Engineer: The target is the putative transcriptional regulatory protein pdtaR from Sphingomonas.

Target sequence: MSAQLPLHGCMVLIAEDDFYLAEDMADTLREAGAEIIGPAGVAESALALMGDRRPDLAVLDINLGSETSFEIGRRLLGDGVPVLFATGYDASIIPSDLSAAAYLSKPVSMSNLVASMTRLRDQRNRA

Starting minibinder sequence: MVEISKEQIKRIYKLIEKGMFGGWGEDIIKLLEKYKNGEELSEKDERRLERLKETFKILDKAEKQ

The two are predicted to dock like this:
């Protein structure tokens, strides 16, 4: 018997404004079995790196420099991609039309990141 | 060991100027200066530069379109 990695077969988009945190997230999710799109520090670059591909999951820092990630999050949710918002704020700042998204409080724990992404994948598969 | 040409560095600086890296700009500049000065790079810094080489090509092509 062998255990599969928790995110094996998942393609995950990462958008995170902190250069070093973005790499740590990418390394962690790769070690959990994911294929990573990005990471990217702004929404425009996340979209460019994604190209024609549709990720299975996305984790987005709410603050991407001088803008929020809400618009790209809205687009991804509209395409059926589960979204995890990382935030240093109360989750109440997430617009009500994005209530289907999950959130993760900063500072980001890598174990909590993997657990949250796994939960989102599992929820999508039940749909 | 990662290798980045002077031309690639110029392209990365242009993308920073255009905001394609967002808040990463200062961190990328510091990393590239370490490389240019011949400073020893940590294993993590090596991976960061390799990832940067991969992503800048995609961003550069997208910006030119």
């Amino acid at each position: 018997m062998s255990a599969q990695l928790p995110l094996h077969g998942c393609m995950v988009l990462i958008a995170e404004d902190d250069f070093y945190l973005a790499e740590d997230m990418a390394d962690t999710l790769r070690e959990a079995g994911a294929e990573i799109i990005g990471p990217a520090g702004v929404a425009e670059s996340a979209l460019a790196l994604m190209g024609d591909r549709r990720p299975d999951l996305a984790v987005l820092d709410i603050n991407l420099g001088s803008e929020t990630s809400f618009e790209i999050g809205r687009r991804l949710l509209g395409d059926g991609v589960p979204v995890l918002f990382a935030t240093g704020y109360d989750a109440s700042i997430i617009p009500s039309d994005l209530s289907a998204a999950a959130y993760l409080s900063k500072p980001v724990s890598m174990s909590n990141l993997v657990a949250s992404m796994t939960r989102l994948r599992d929820q999508r598969n039940r749909a | 060991m990662v290798e980045i040409s002077k031309e690639q560095i110029k392209r990365i600086y242009k993308l920073i100027e255009k905001g394609m890296f967002g808040g990463w700009g200062e961190d990328i500049i510091k990393l590239l200066e370490k490389y240019k000065n011949g400073e020893e790079l940590s294993e993590k810094d090596e991976r960061r530069l390799e990832r940067l080489k991969e992503t800048f090509k995609i961003l550069d092509k997208a910006e030119k379109q």

Analyst: The structures and binding effects here are all computed, so treat them as a prediction model's plausible guesses rather than measurements.

Engineer: What does R48E do? The binder's R48, on helix 3, lies against the target's F19, Y20 and E23.

Analyst: Predicted affinity falls, so the starting design stays as the baseline. The glutamate still meets target F19 and E23 but loses Y20. Placing a negative charge beside E23 probably adds to the cost.

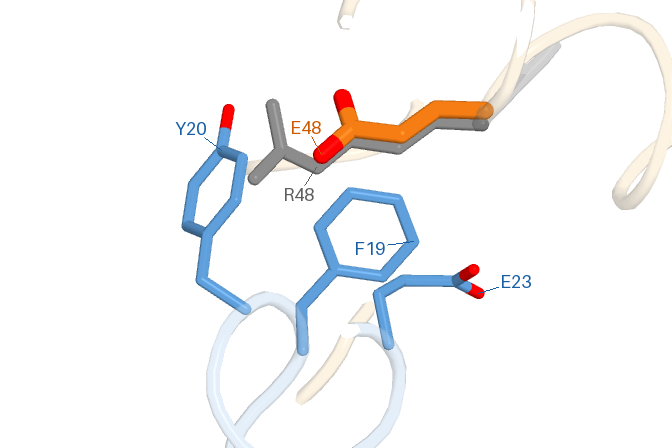
R48E beside target F19, Y20 and E23, with the old side chain in gray, the new one in orange and target residues in blue. Dashes in these pictures mark polar contacts in a single prediction; some don't hold up in repeat predictions, and the text doesn't count them.

Engineer: What about D27W, K44W and R48N together? Binder D27, on helix 2, touches target F19 and Y20, as R48 does, and binder K44, on helix 3, forms a salt bridge with target D24.

Analyst: That is a large predicted loss. The mutant cannot be placed reliably on the target, so its contacts are unknown. Removing two positive charges facing an acidic helix may matter, but no single mutation can be blamed.

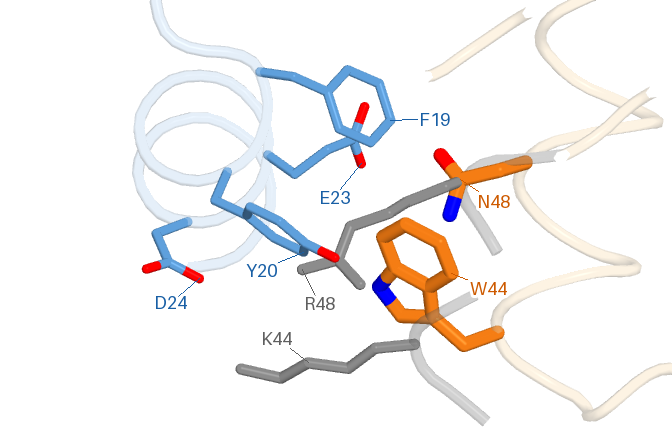
R48N and K44W with target F19, Y20, E23 and D24.

Engineer: And R48L with G22Y and A62M? In the binder, loop residue G22 grazes target D17, G41 and V42, while A62 on helix 3 just reaches target A48.

Analyst: It ranks far worse, with no dependable binding arrangement. Tyrosine might crowd a loop where glycine fitted, though its effect cannot be separated from the other two.

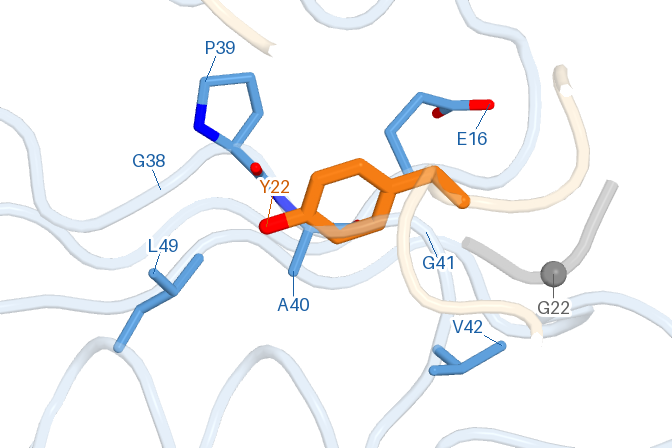
G22Y, with the mutant laid onto the earlier design's pose, among target E16, G38, P39, A40, G41, V42 and L49.

Engineer: How does K57L fare? This helix 3 lysine makes no consistent contact with the target.

Analyst: Predicted affinity rises, and K57L joins the baseline. The leucine has no lasting target contact either, so the interface does not explain the gain. An effect on the binder's own helix is possible.

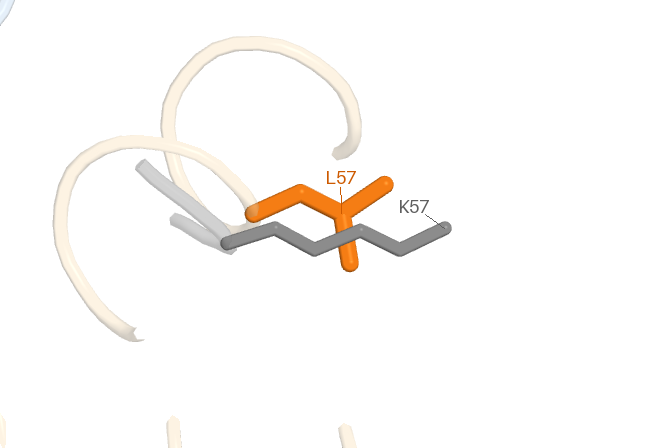
K57L, with no target residue near enough to be drawn.

Engineer: On that baseline, what do D27N, L31A and L59F do? Binder D27 meets target F19 and Y20, its helix 2 neighbor L31 meets F19, and binder L59 on helix 3 rests against target S45 and L49.

Analyst: Predicted affinity is much lower, and the binder's position becomes uncertain. The mutations alter two hydrophobic contact areas at once, trimming a side chain in one and enlarging one in the other, which may spoil the fit.

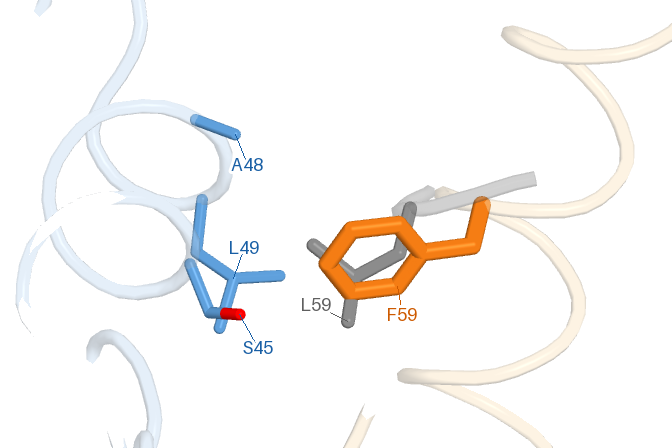
L59F with target S45, A48 and L49.

Engineer: Suppose only that leucine beside target F19 changes, as L31M?

Analyst: The mutant ranks about the same, and the baseline keeps its leucine. Methionine also lies against target F19, so either hydrophobic side chain seems adequate next to the ring.

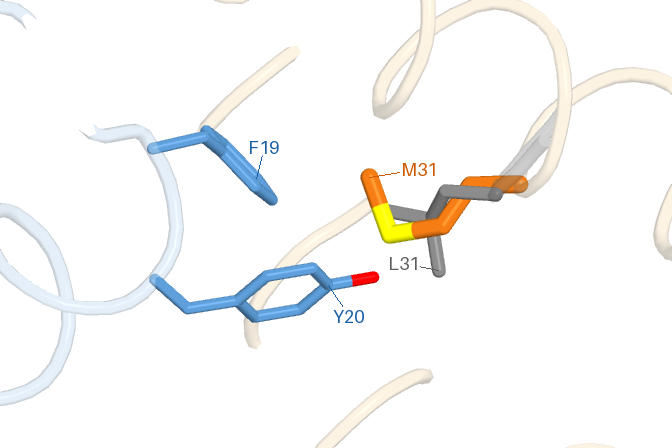
L31M beside target F19 and Y20.

Engineer: What about L31K, R48K and L59F? The original residues cover target F19, the F19, Y20 and E23 patch, and S45 and L49, respectively.

Analyst: Predicted affinity falls steeply, and no trustworthy bound structure emerges. A charge beside target F19 or a bulky ring beside L49 could be responsible, as could the swap from arginine to lysine.

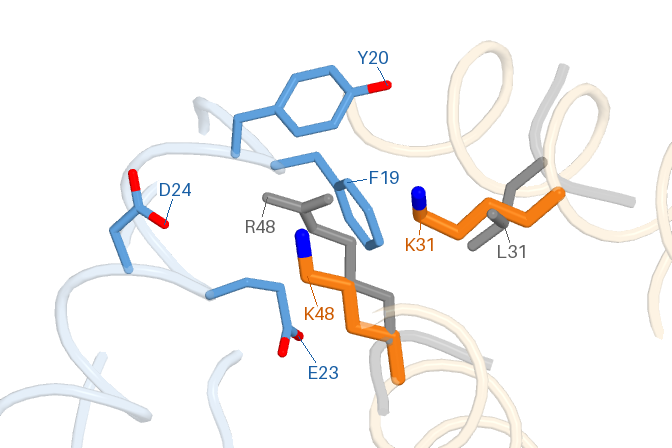
R48K and L31K with target F19, Y20, E23 and D24.

Engineer: Take R48Q, R51K and T55I, all on helix 3. Binder R48 covers that same patch, R51 pairs with target E23 near the like charge of target R30, and T55 touches target L49.

Analyst: This ranks far worse. The glutamine retains the patch and hydrogen bonds to target E23, and binder K44 gains contact with target Y20. The new lysine touches E23 but makes its salt bridge with target D27, still near R30. The isoleucine leaves target L49 and only brushes P39. The shifted salt bridge and lost packing are plausible causes, though neither is isolated.

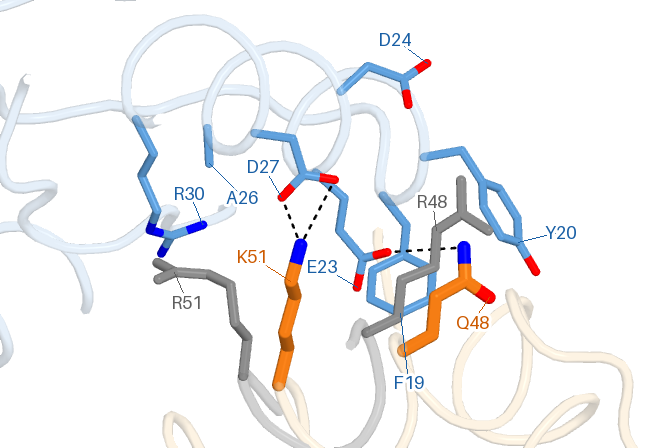
R48Q and R51K with target F19, Y20, E23, D24, A26, D27 and R30.

Engineer: What if R48W alone replaces the arginine lying on target F19, Y20 and E23?

Analyst: The predicted loss is large. Tryptophan touches the same residues, but binder G23 loses its backbone hydrogen bond to target D17. The rigid, uncharged ring may shift how the binder sits, while giving up attraction to the acidic surface.

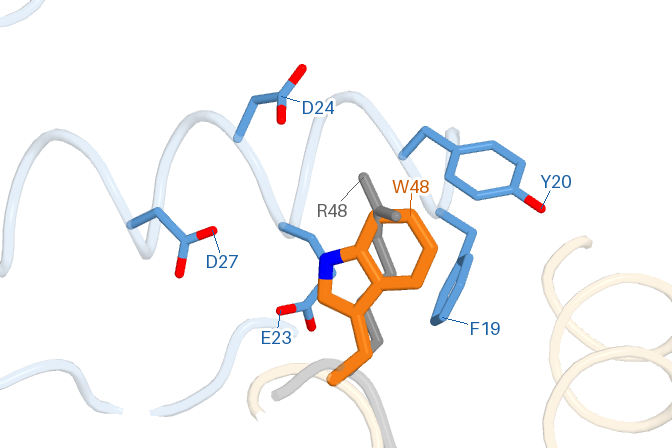
R48W with target F19, Y20, E23, D24 and D27.

Engineer: And T55V, where the binder's threonine meets target L49?

Analyst: Predicted affinity is essentially unchanged, so threonine stays. Valine keeps target L49 and adds G38, while binder R51 reaches target P39. Threonine and valine are similar in shape, which suggests that size matters more here than the hydroxyl.

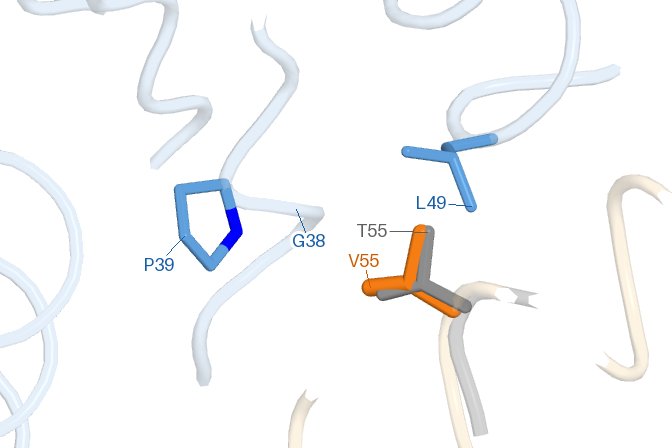
T55V with target G38, P39 and L49.

Engineer: What does K44F do to the binder lysine that pairs with target D24?

Analyst: The mutant ranks far worse. Phenylalanine only skims target D24 and D27, although binder R51 picks up target P39. The likely cost is the salt bridge, since a nonpolar ring offers little to those carboxylates.

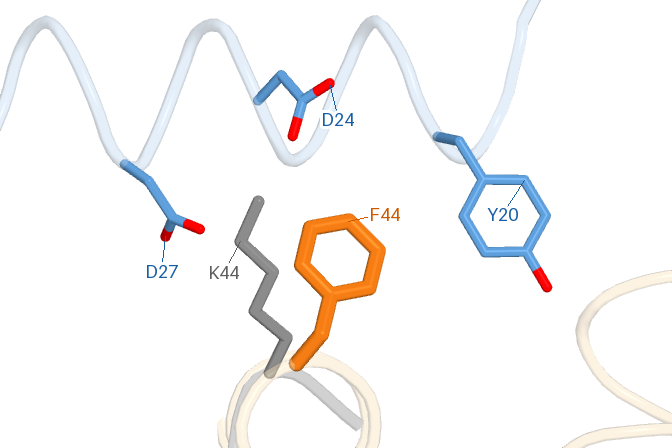
K44F with target Y20, D24 and D27.

Engineer: How about R48Y, at the binder position facing target F19, Y20 and E23?

Analyst: Predicted affinity is far lower. Tyrosine keeps those neighbors, so the contacts alone do not explain it. Together with the tryptophan result, it suggests that a large aromatic fits poorly here despite the target's nearby rings.

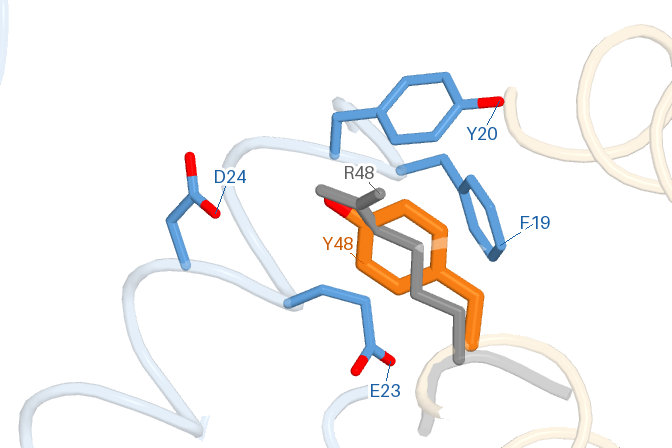
R48Y with target F19, Y20, E23 and D24.

Engineer: What happens with L59M? The binder's leucine sits against target S45 and L49.

Analyst: It is a predicted loss. Methionine holds on to target S45 but loses L49, so the branched leucine probably fills that spot better.

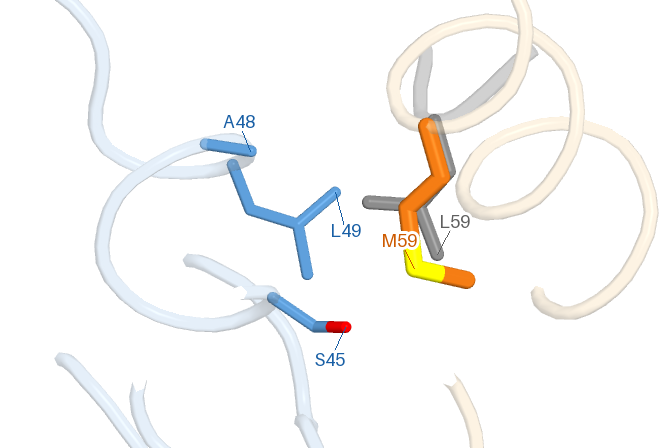
L59M with target S45, A48 and L49.

Engineer: Consider M20L, R48K and L59A. Binder M20, in a loop, touches target E44 and makes a backbone hydrogen bond to S45. Binder R48 still covers target F19, Y20 and E23, and L59 covers S45 and L49.

Analyst: Predicted affinity falls sharply, leaving the bound arrangement unresolved. Alanine is probably too short to replace leucine's packing, but the other mutations may contribute.

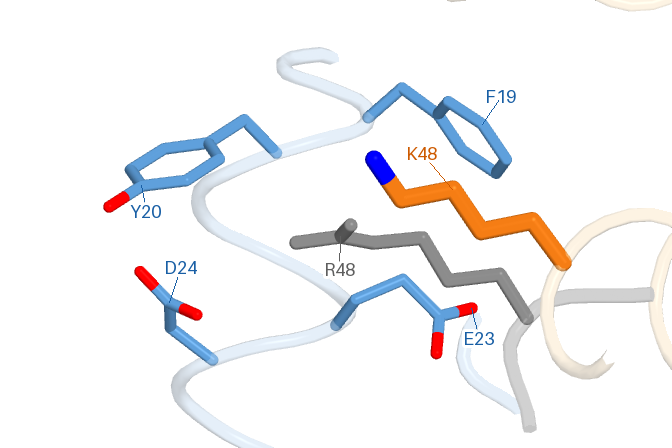
R48K with target F19, Y20, E23 and D24.

Engineer: What about W24M? This helix 2 tryptophan hydrogen bonds to the backbone of target E16 and D17 and contacts D17, F19, A22, P39, A40 and G41.

Analyst: That is a large predicted gain, and W24M joins K57L in the baseline. Methionine touches target D17, F19 and A40, and its backbone hydrogen bonds to that of D17, while binder G23 loses its bond there. On helix 3, R51 now reaches target A26 and P39, and T55 reaches target G38. The slimmer, flexible side chain may let that helix settle more closely, so a residue with many contacts can still be worth changing.

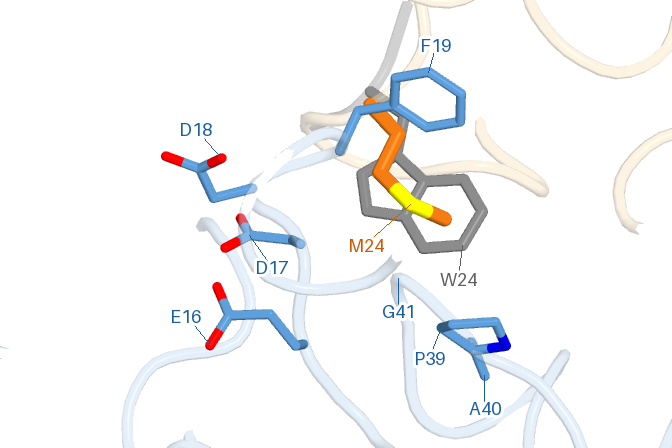
W24M with target E16, D17, D18, F19, P39, A40 and G41.

Engineer: From there, what do R48S, E63F and K64N do? Binder R48 lies on target F19, Y20 and E23. Neither E63 on helix 3 nor K64 in the loop after it contacts the target consistently.

Analyst: Predicted affinity is higher, and all three are kept. The serine touches and hydrogen bonds to target E23, the phenylalanine lies against target E44 and A48, and the asparagine finds no stable partner. Target D27 gains a salt bridge from binder K44 and packing from R47. Meanwhile, binder M24, L31 and R51 lose their packing against target A40, F19 and E23, respectively. The added ring may extend the interface, and the small serine may let the neighboring charges approach, but none of the mutations can be credited alone.

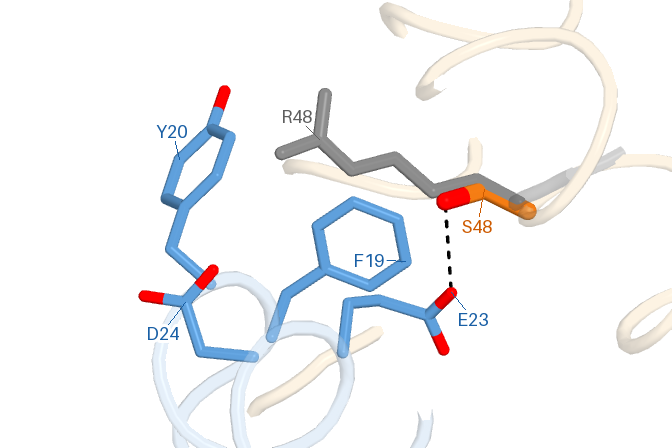
R48S with target F19, Y20, E23 and D24.

Engineer: Which design ranks best overall?

Analyst: The one carrying W24M, R48S, K57L, E63F and K64N. It ranks far better than the start, and its interface is predicted with confidence.

Final sequence: MVEISKEQIKRIYKLIEKGMFGGMGEDIIKLLEKYKNGEELSEKDERSLERLKETFLILDKAFNQ

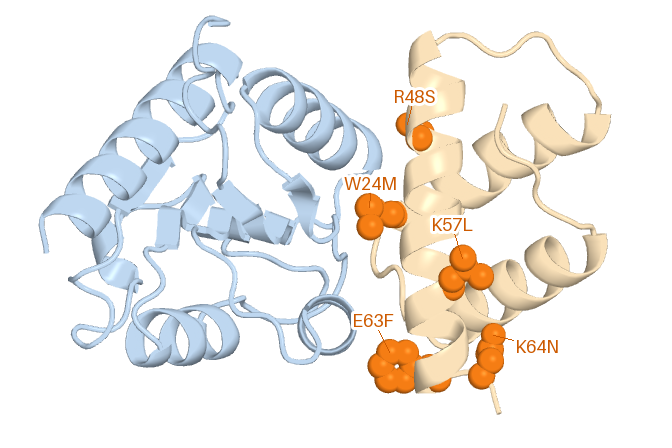
The whole final complex, with the target in pale blue, the binder in pale orange and side chains that differ from the start as orange spheres.

Engineer: So what does this target want from a binder?

Analyst: The predictions favor positive side chains at binder 44, 47 and 51, facing the target's acidic E23, D24 and D27. The most direct evidence is at 44, where phenylalanine brings a large predicted loss. Around target F19, binder M24, D27 and I28 supply the packing, with flexible methionine strongly preferred to tryptophan at 24. Backbone hydrogen bonds tie binder M24 to target D17 and binder M20 to target S45.

Target L49 is covered by binder T55, I58 and L59. Threonine and valine rank alike at 55, while leucine outranks methionine at 59. A small polar serine at binder 48 and an aromatic at 63 are favored as part of one combination. The predictions argue against glutamate and especially large aromatics at 48, and they suggest caution in changing several established contacts at once.